# Mutating a minibinder against a Bacteroidales RNA polymerase sigma factor

The target is an RNA polymerase sigma factor from Bacteroidales (possibly one domain of it): MKVDGHLLIDLKNGDEKAFETLFWKYNEHVYHFIYSLLYEKSMAEDLTQNVFLKIWEKHETIDVEQNFDAYLFTIARNLVYKETENRLLSEKLTESLQRQLSDADSLTEERIDAESLREYINSLIEELPPSRREIFRLSRHEHLSYREIAERLSISEKTVETQVNRALRFLRDRLSSDGFLRVISLFL

The starting minibinder, 86 residues long: HVFTRRENMERFLGFLGYALAAIIVVRAAGNPEWKKEFKSLARQLLAVGQELQEEEPENPEEKQERFDELMEQLRELIEEIEEALQ

Structure prediction before any mutation:
């Protein structure tokens, strides 16, 4: 498809009509691309909407001189990969929980529980913004002090503290409980 | 308010992670009644959560409200157990 360079400039400037024009131009193609990968109408509709939501949220950062089709379908492909990843994780966690709820097979429960929970927590960490994720991993996995992180990244200790606290808040919110931060620290 | 399938998947994953972590607490307590109550809540949440994953779930708003009600009961149970273990 060809996209008018003026249309992309207008979108970058926050023009709602430009966004609507791009939506109507591409929405069916994005839908059919996603549907060809997932074979589910409801999810393809949902992810198509999410593609355009991401374009709108990031409109100020659009490179008007790059191939918009490639940019658009890269977003679509990444959303499909994330959905597939979430489905696999959901299946694994469901199987783990079902085994825990059974009266059988107590020998596998501890190993599967720890691995499954760690995998879920790691998936949440992957959702952090890149700089916050780096700061959080330096703190939790490499055990650097806030001072050491601040020195390595050339930022203030207060910024490090703020970013770690935001990461912890995100994790707490996604686990649907204020009471489990102490427990999840055993698996980080 | 009706969540999308993607939003319900994120909520379901949250439940799964929470429940798996909660097993540690339930086992430490060693109380048969709490274990029975946990299993009952977790099974009901699995059922409702999986129904919300269907392409066209029946009565999605009612099921979302049921899911939220069960999650509140689960959190209350775990808080009770955690307080007893202090």
């Amino acid at each position: 498809m060809k996209v008018d360079g003026h249309l992309l400039i207008d979108l970058k400037n926050g023009d709602e009509k430009a966004f609507e024009t791009l939506f109507w131009k591409y929405n069916e193609h994005v839908y059919h691309f996603i549907y060809s990968l997932l074979y589910e109408k409801s999810m393809a509709e949902d992810l198509t909407q999410n593609v355009f939501l991401k374009i709108w949220e990031k409109h100020e950062t659009i490179d008007v001189e790059q191939n918009f089709d490639a940019y658009l379908f890269t977003i679509a492909r990444n959303l499909v990969y994330k959905e597939t990843e979430n489905r696999l994780l959901s299946e694994k966690l469901t199987e783990s929980l079902q085994r825990q709820l059974s009266d059988a097979d107590s020998l596998t429960e501890e190993r599967i529980d720890a691995e499954s929970l760690r995998e879920y927590i790691n998936s949440l960490i992957e959702e952090l913004p890149p700089s916050r994720r780096e700061i959080f991993r330096l703190s939790r996995h490499e055990h650097l002090s806030y001072r050491e992180i601040a020195e390595r990244l050339s930022i203030s200790e207060k910024t490090v503290e703020t970013q770690v606290n935001r990461a912890l808040r995100f994790l707490r919110d996604r686990l649907s409980s204020d009471g489990f931060l102490r427990v999840i620290s055993l698996f980080l | 308010h009706v969540f999308t399938r993607r939003e319900n998947m994120e909520r379901f994953l949250g439940f799964l992670g929470y429940a798996l972590a909660a097993i540690i607490v339930v086992r430490a307590a060693g109380n048969p009644e709490w274990k029975k109550e946990f299993k009952s809540l977790a099974r009901q949440l699995l059922a409702v959560g999986q129904e919300l994953q269907e392409e066209e779930p029946e009565n999605p708003e009612e099921k979302q409200e049921r899911f939220d009600e069960l999650m509140e009961q689960l959190r209350e149970l775990i808080e009770e157990i955690e307080e007893a273990l202090q």

Structures and outcomes here are all computed: a structure prediction model's view of the interface settles each result, not an assay, so whether any of these designs really binds is unknown.

## 1. Y18F + L46P

Y18, on the binder's helix 1, packs on the target's S177 and F180. L46, on helix 2, packs on the target's L97. Our model estimated that Y18F + L46P strongly diminished binding. The binder is no longer placed with confidence, so there are no new contacts to read. Proline fits poorly inside a helix, which makes L46P a plausible culprit, but the pair isn't separated. The start remains the running best.

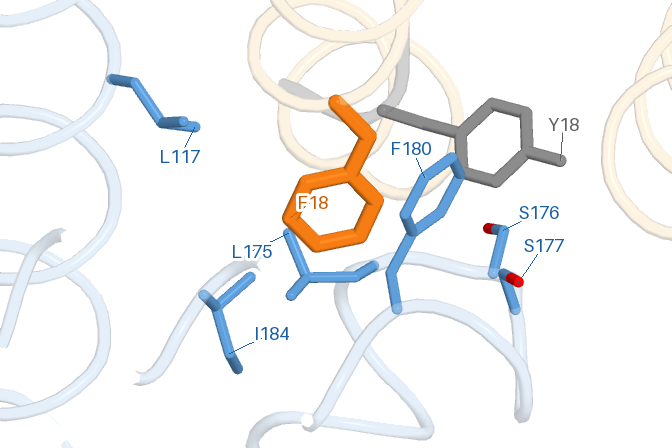
Close-up of Y18F laid onto the earlier pose, with the old side chain gray, the new one orange and target residues blue, including S177 and F180. Here and below, any dashes link polar atoms that lie close in one sampled model; the text counts only contacts that most of the models share.

## 2. G17H + A21E + A22N

All three sit on helix 1. G17 lies close to the target's L117 and Y120, A21 packs on L117 and V183, and A22 has no steady contact. Relative to the running best, G17H + A21E + A22N makes the binder a much poorer predicted binder of the target. Again no trustworthy pose comes back. A21E would put a negative charge against greasy residues, probably at a cost, though its partners may contribute. The start stays.

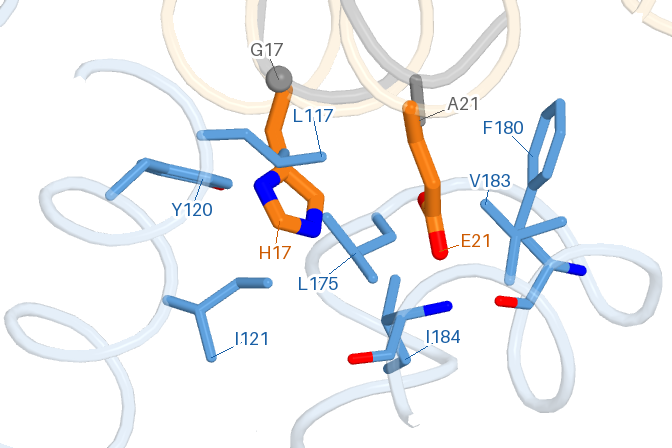
Close-up of G17H and A21E laid onto the earlier pose, near the target's L117, Y120, F180 and V183.

## 3. R27K + E82Y

R27, on helix 1, hydrogen-bonds to the target's Q100 and forms a salt bridge with its E109. E82, on helix 3, just grazes G179. Applied to this binder, R27K + E82Y is predicted to be neutral for binding the target. K27 keeps the Q100 bond, loses the salt bridge, and gains side-chain hydrogen bonds to the backbone of S106 and L107. Y82 packs on the target's R182. Gains and losses may simply offset each other. Neither mutation is carried forward.

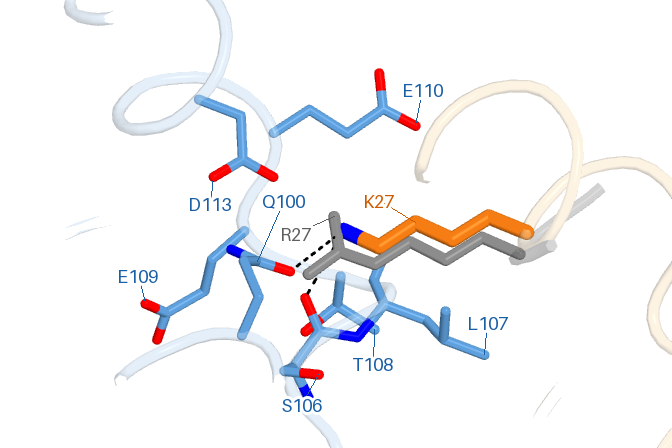
Close-up of R27K, with the target's Q100, S106, L107 and E109 among the residues drawn.

## 4. A21L + A42G

A21, still packed on the target's L117 and V183, becomes a larger greasy residue. A42, on helix 2, packs on L101 and loses its side chain. After A21L + A42G, the binder is predicted to bind more tightly. L21 packs on L117 and F180, while G42 hardly meets L101. Elsewhere, L13 lets go of Y120 and E55 loses a hydrogen bond to the backbone of K41. The extra greasy surface at 21 is a likely reason, but A42G came along with it. Both mutations are carried forward in the new running best.

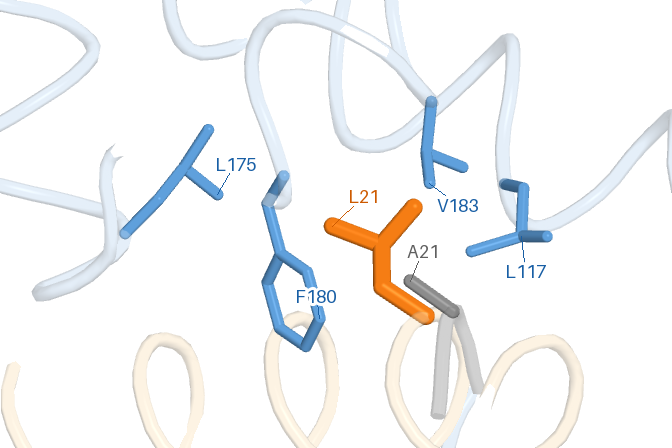
Close-up of A21L beside the target's L117, L175, F180 and V183.

## 5. R27Y + R75S

In the running best, R27 hydrogen-bonds to the target's Q100 and to the backbone of E109. R75, on helix 3, only skims S176. Our model estimated that R27Y + R75S greatly diminished binding. The pose is too uncertain to interpret. Tyrosine lacks arginine's positive charge, which may matter beside E109, but R75S can't be ruled out. The running best is unchanged.

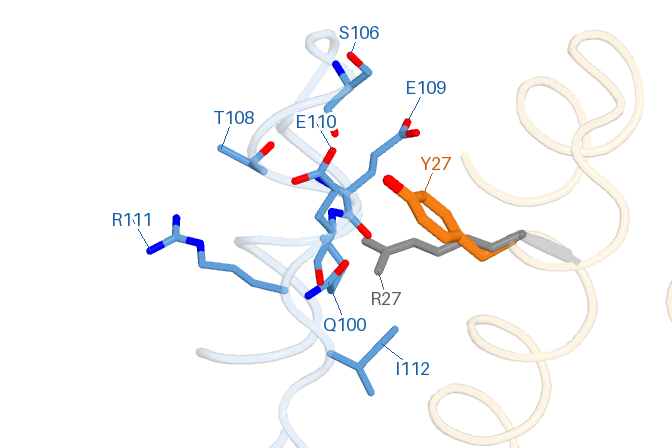
Close-up of R27Y laid onto the earlier pose, near the target's Q100, T108, E109 and E110.

## 6. L16I + A22F

L16, on helix 1, packs on the target's S90 and L93. A22 makes only slight contact with F180. Relative to the running best, L16I + A22F makes the binder a far poorer predicted binder of the target. With no reliable pose, the contacts don't say why. Isoleucine is as greasy as leucine but differently shaped, and A22F adds a lot of bulk; either could be to blame. Neither is kept.

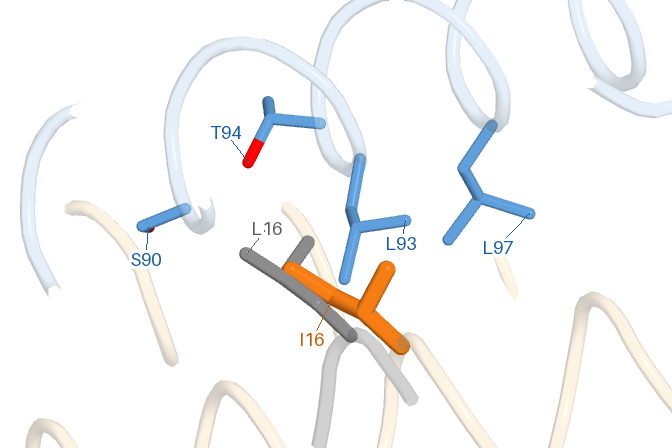
Close-up of L16I, with the target's S90, L93, T94 and L97.

## 7. R6K + R27K + K39V

R6, near the start of helix 1, makes a backbone hydrogen bond to the target's D46. R27 bonds to Q100 and the backbone of E109. K39, on helix 2, packs on L101, hydrogen-bonds to the backbone of D103 and forms a salt bridge with E109. Applied to this binder, R6K + R27K + K39V is predicted to be beneficial for binding the target. K6 packs on L47 instead. K27 keeps Q100, packs on L107 and reaches the backbone of T108 and E110. V39 gives up its polar contacts to pack on L101, S106 and L107. Greasy packing at 39 plausibly helps, but the three aren't separated. All three join A21L + A42G in the running best.

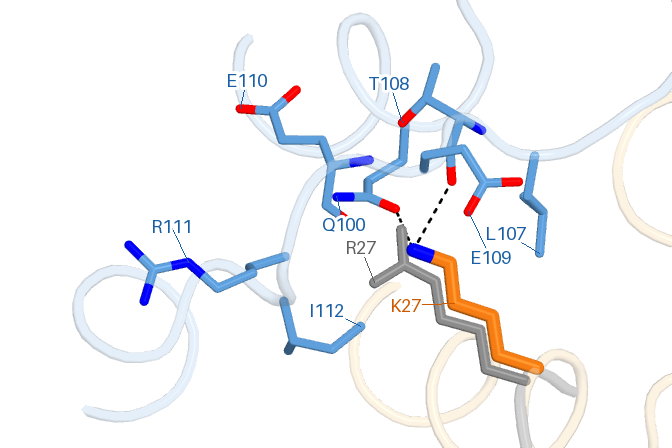
Close-up of R27K, with the target's Q100, L107, T108, E109 and E110 among the residues drawn.

## 8. E10N + K35E + V39I

E10, on helix 1, has no steady contact. K35, on helix 2, brushes the target's L107, and V39 packs on L101, S106 and L107. After E10N + K35E + V39I, the binder is predicted to bind much more loosely. The whole pose shifts: I39 lands on L186, N10 packs on L89, and I23 and R43 lose their packing on L107 and L101. Losing the L101/L107 patch fits the result, but which mutation moves the binder is unclear. The running best holds.

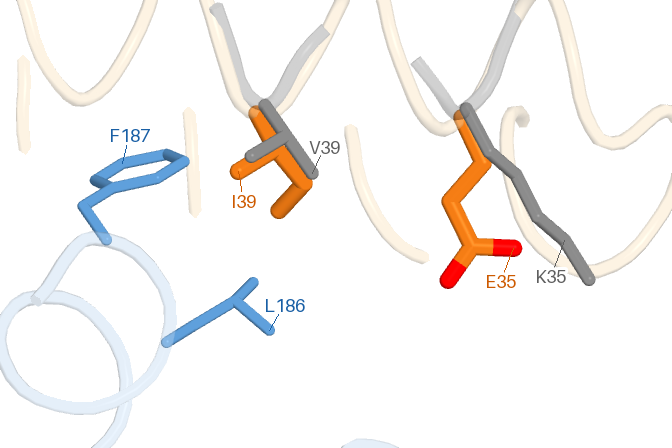
Close-up of K35E and V39I in the new pose with the old binder laid onto it, near the target's L186 and F187.

## 9. F15Y + L16V

F15 packs on the target's L97, and its neighbor L16 on S90, L93 and T94. Our model estimated that F15Y + L16V sharply diminished binding. No dependable pose remains. F15Y adds a polar hydroxyl at a greasy contact and L16V shortens another, so either might hurt. Both are dropped.

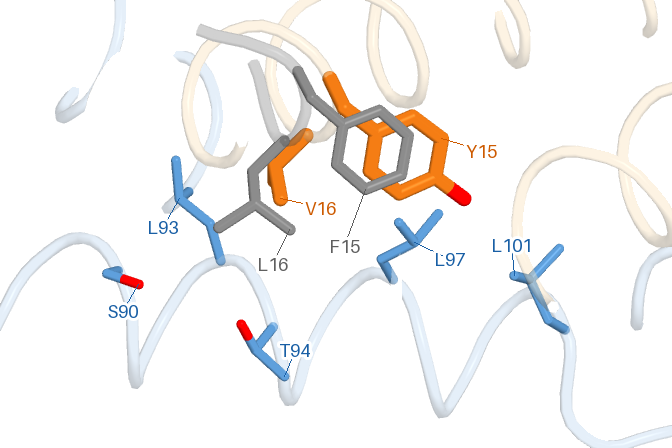
Close-up of F15Y and L16V laid onto the earlier pose, near the target's S90, L93, T94 and L97.

## 10. G17I + R75Q

G17 lies lightly against the target's L93, L117 and Y120, and R75 against S176. Relative to the running best, G17I + R75Q makes the binder a much poorer predicted binder of the target. Yet I17 now packs on L117 and Y120, and Q75 hydrogen-bonds to the backbone of S176. Meanwhile L16 loses T94, and V25 and I78 both lose F180. Bulk at 17 may disturb its surroundings, though the contacts don't settle it. The running best stands.

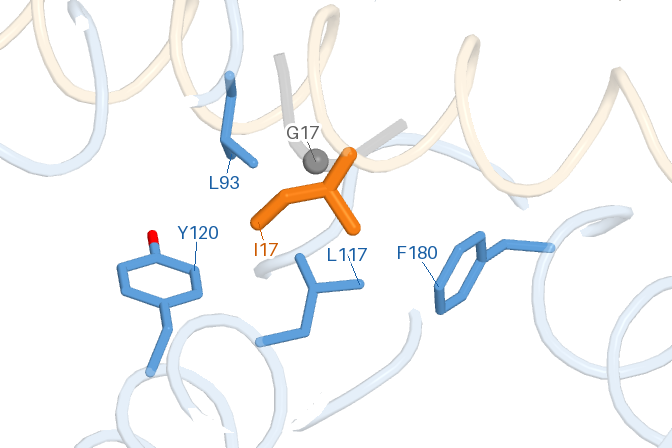
Close-up of G17I beside the target's L93, L117, Y120 and F180.

## 11. A19K + L21F + K27N

A19 packs on the target's L97, L21 on L117, F180 and I184. K27 bonds to Q100 and to the backbone of T108 and E110. Applied to this binder, A19K + L21F + K27N is predicted to be severely detrimental to binding the target. The pose is lost. A19K brings a charge to a greasy contact and K27N removes one near acidic residues; both are reasonable suspects, neither proven. Nothing carries over.

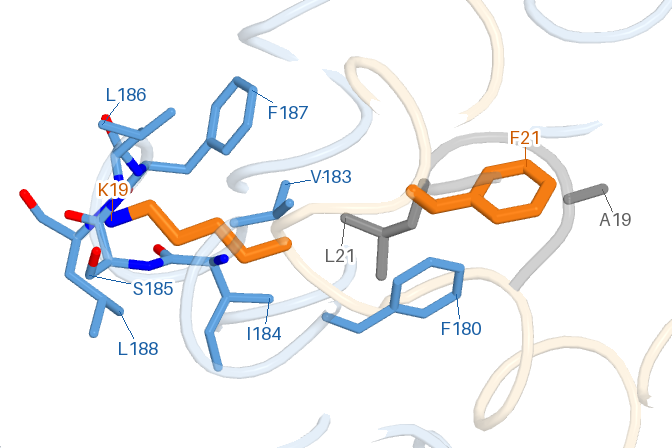
Close-up of A19K and L21F laid onto the earlier pose, with the target's F180, V183, I184 and F187 among the residues drawn.

## 12. F12Y + L21A + K27R

F12, on helix 1, sits loosely by the target's S90 and T94. L21 and K27 hold the contacts just described, and both return here to their starting residues. After F12Y + L21A + K27R, the binder is expected to bind far more loosely. Y12 gains a hydrogen bond to T94, but A21 loses I184, R27 loses Q100, and R5 loses S42. The smaller greasy side chain at 21 is one likely cause among three candidates. The running best doesn't change.

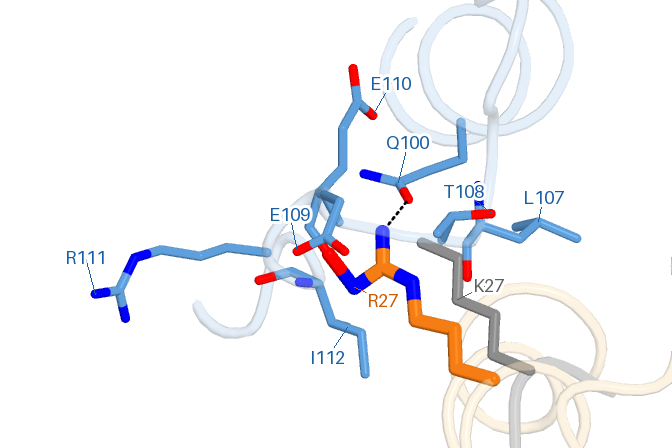
Close-up of K27R, with the target's Q100, L107, T108 and E110 among the residues drawn.

## 13. K6Y + L13W + G42M

K6 packs on the target's L47, L13 on N86, L89 and S90, and G42 lies near L101. Our model estimated that K6Y + L13W + G42M heavily diminished binding. No confident placement survives. All three add bulk, which may not fit, but the model offers no contacts to show where. None is kept.

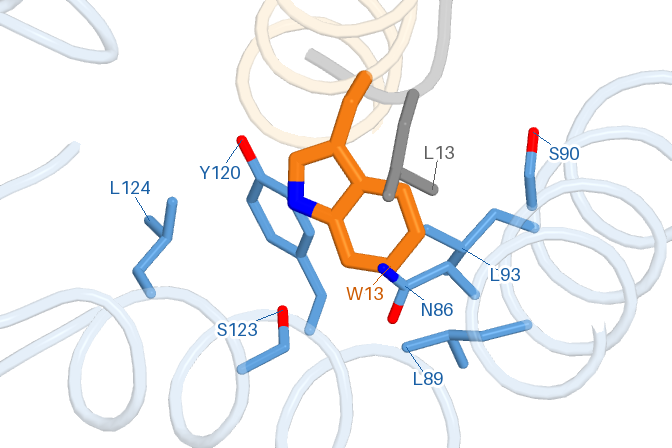
Close-up of L13W, with the target's N86, L89, S90 and Y120 among the residues drawn.

## 14. R5P + I24R

R5 forms a salt bridge with the target's E40, hydrogen-bonds to S42 and packs on M43. I24, also on helix 1, packs on I112 and F187. Relative to the running best, R5P + I24R makes the binder a drastically poorer predicted binder of the target. The pose dissolves. One mutation removes a charge paired with E40 and the other puts a charge on a greasy patch, so both look costly. The running best is untouched.

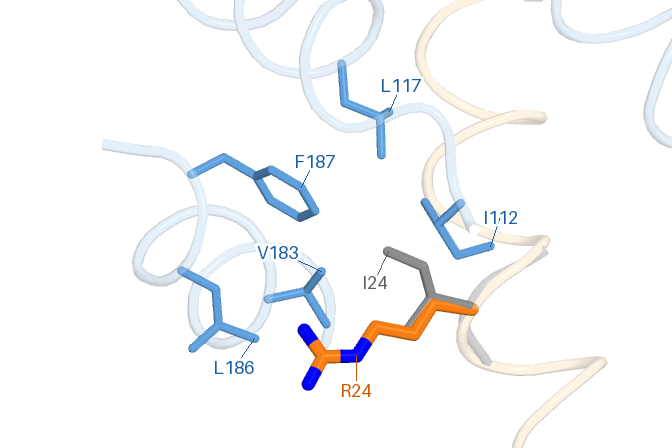
Close-up of I24R laid onto the earlier pose, near the target's I112, V183, L186 and F187.

## 15. G17S + L21A + V39K

G17 is the lightly touching glycine; L21A and V39K restore the starting residues. Applied to this binder, G17S + L21A + V39K is predicted to be strongly detrimental to binding the target. S17 packs on Y120, and A21 keeps F180 but loses L117 and I184. K39 still packs on L101 and L107 and hydrogen-bonds to the backbone of D103 and A104. Those new polar contacts evidently don't compensate, and the lost greasy packing at 21 is a likely factor. The running best remains.

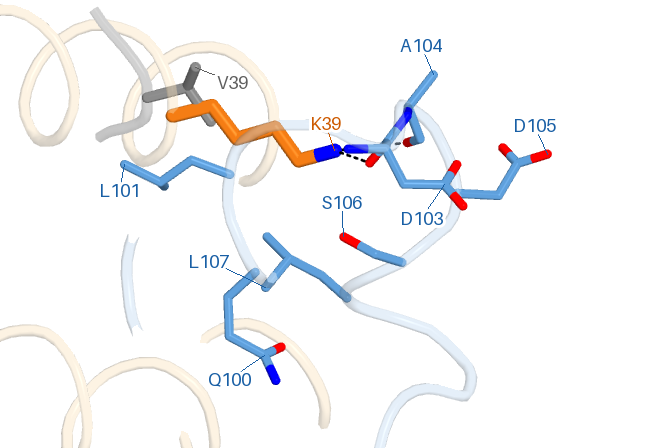
Close-up of V39K, with the target's L101, D103, A104 and L107 among the residues drawn.

## 16. A19M + I23V + R43Y

A19 packs on the target's L97 and I23 on Q100 and L107. R43, on helix 2, hydrogen-bonds to the backbone of L101, D103 and A104. After A19M + I23V + R43Y, the binder is predicted to bind much more loosely. The pose moves: M19 and Y43 have no steady contact, and V23 packs on I112. Tyrosine can't replace arginine's charge and long reach, a plausible but unisolated cause. None is retained.

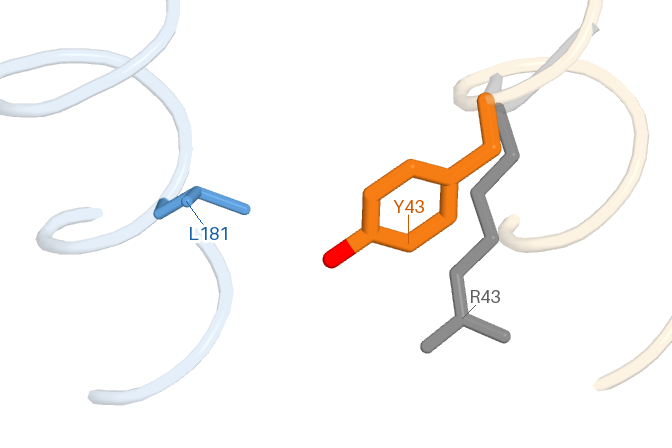
Close-up of R43Y in the new pose with the old binder laid onto it, near the target's L181.

## 17. G17I + Q50E

G17I returns with a different partner. Q50, on helix 2, barely reaches the target's T94 and Q98. Our model estimated that G17I + Q50E markedly diminished binding. I17 packs on L117, Y120 and L175, while E50 stays about where Q50 was. L16 again loses T94 and V25 again loses F180, as in design 10, which hints that isoleucine at 17 disturbs its neighbors. The running best stays.

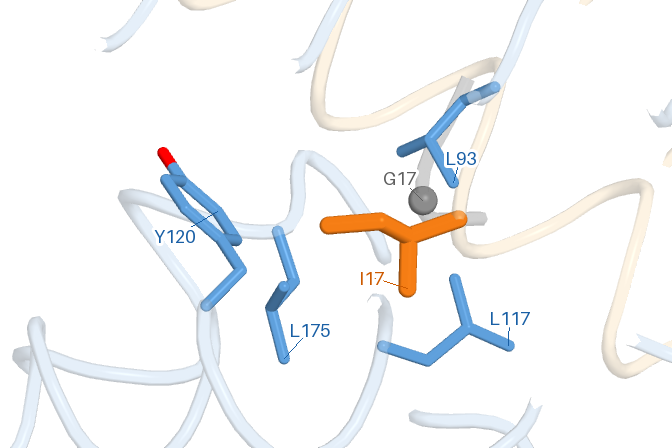
Close-up of G17I beside the target's L93, L117, Y120 and L175.

## 18. L46Q + Q50F

L46 packs on the target's L97, and Q50 sits at the edge by T94 and Q98. Relative to the running best, L46Q + Q50F makes the binder a vastly poorer predicted binder of the target. No usable pose results. L46Q puts a polar group at a greasy contact, a likely problem, though Q50F is untested alone. Neither is adopted.

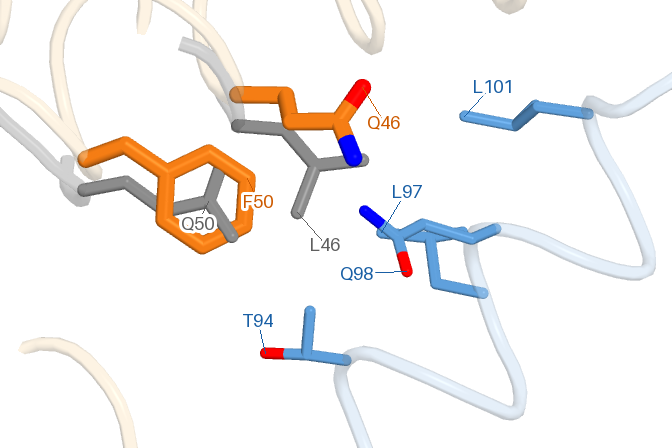
Close-up of L46Q and Q50F laid onto the earlier pose, near the target's T94, L97, Q98 and L101.

## The final design

The overall best is the design from number 7, carrying R6K, A21L, R27K, K39V and A42G: HVFTRKENMERFLGFLGYALLAIIVVKAAGNPEWKKEFVSLGRQLLAVGQELQEEEPENPEEKQERFDELMEQLRELIEEIEEALQ

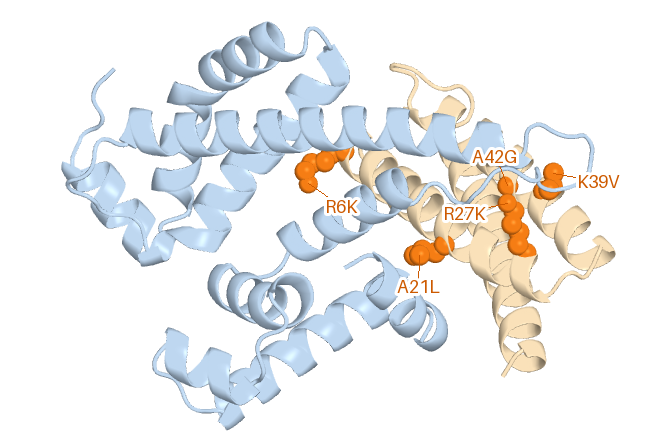
The whole final complex, target pale blue and binder pale orange, with the side chains that differ from the start as orange spheres.

## What this target wants from a binder

The predictions favor a greasy helix 1. L13, F15, L16 and L20 line the target's L89, L93 and L97, while L21 and I24 cover L117, F180, I184 and F187. Leucine looks best at 21: it arrives with a predicted gain, and both designs that return it to alanine fare far worse, always with other mutations alongside. At 16, neither isoleucine nor valine holds up in company.

Helix 2 adds L46 on L97 and V39 on L101 and L107. Valine at 39 belongs to the best design, and neither lysine nor isoleucine keeps pace, though neither is tested alone.

Polar anchors belong at the rim: R5 by E40, K27 by Q100 and the nearby backbone, R43 by the backbone of L101, D103 and A104. At 27, lysine and arginine both appear in workable designs; tyrosine and asparagine appear only in poor ones.

The predictions advise against charge on the greasy face (A21E, A19K, I24R), proline at 5 or 46, and anything larger than glycine at 17, where histidine, serine and isoleucine all accompany large losses. New contacts alone are a poor guide: G17I gains packing twice and is predicted to be much worse both times.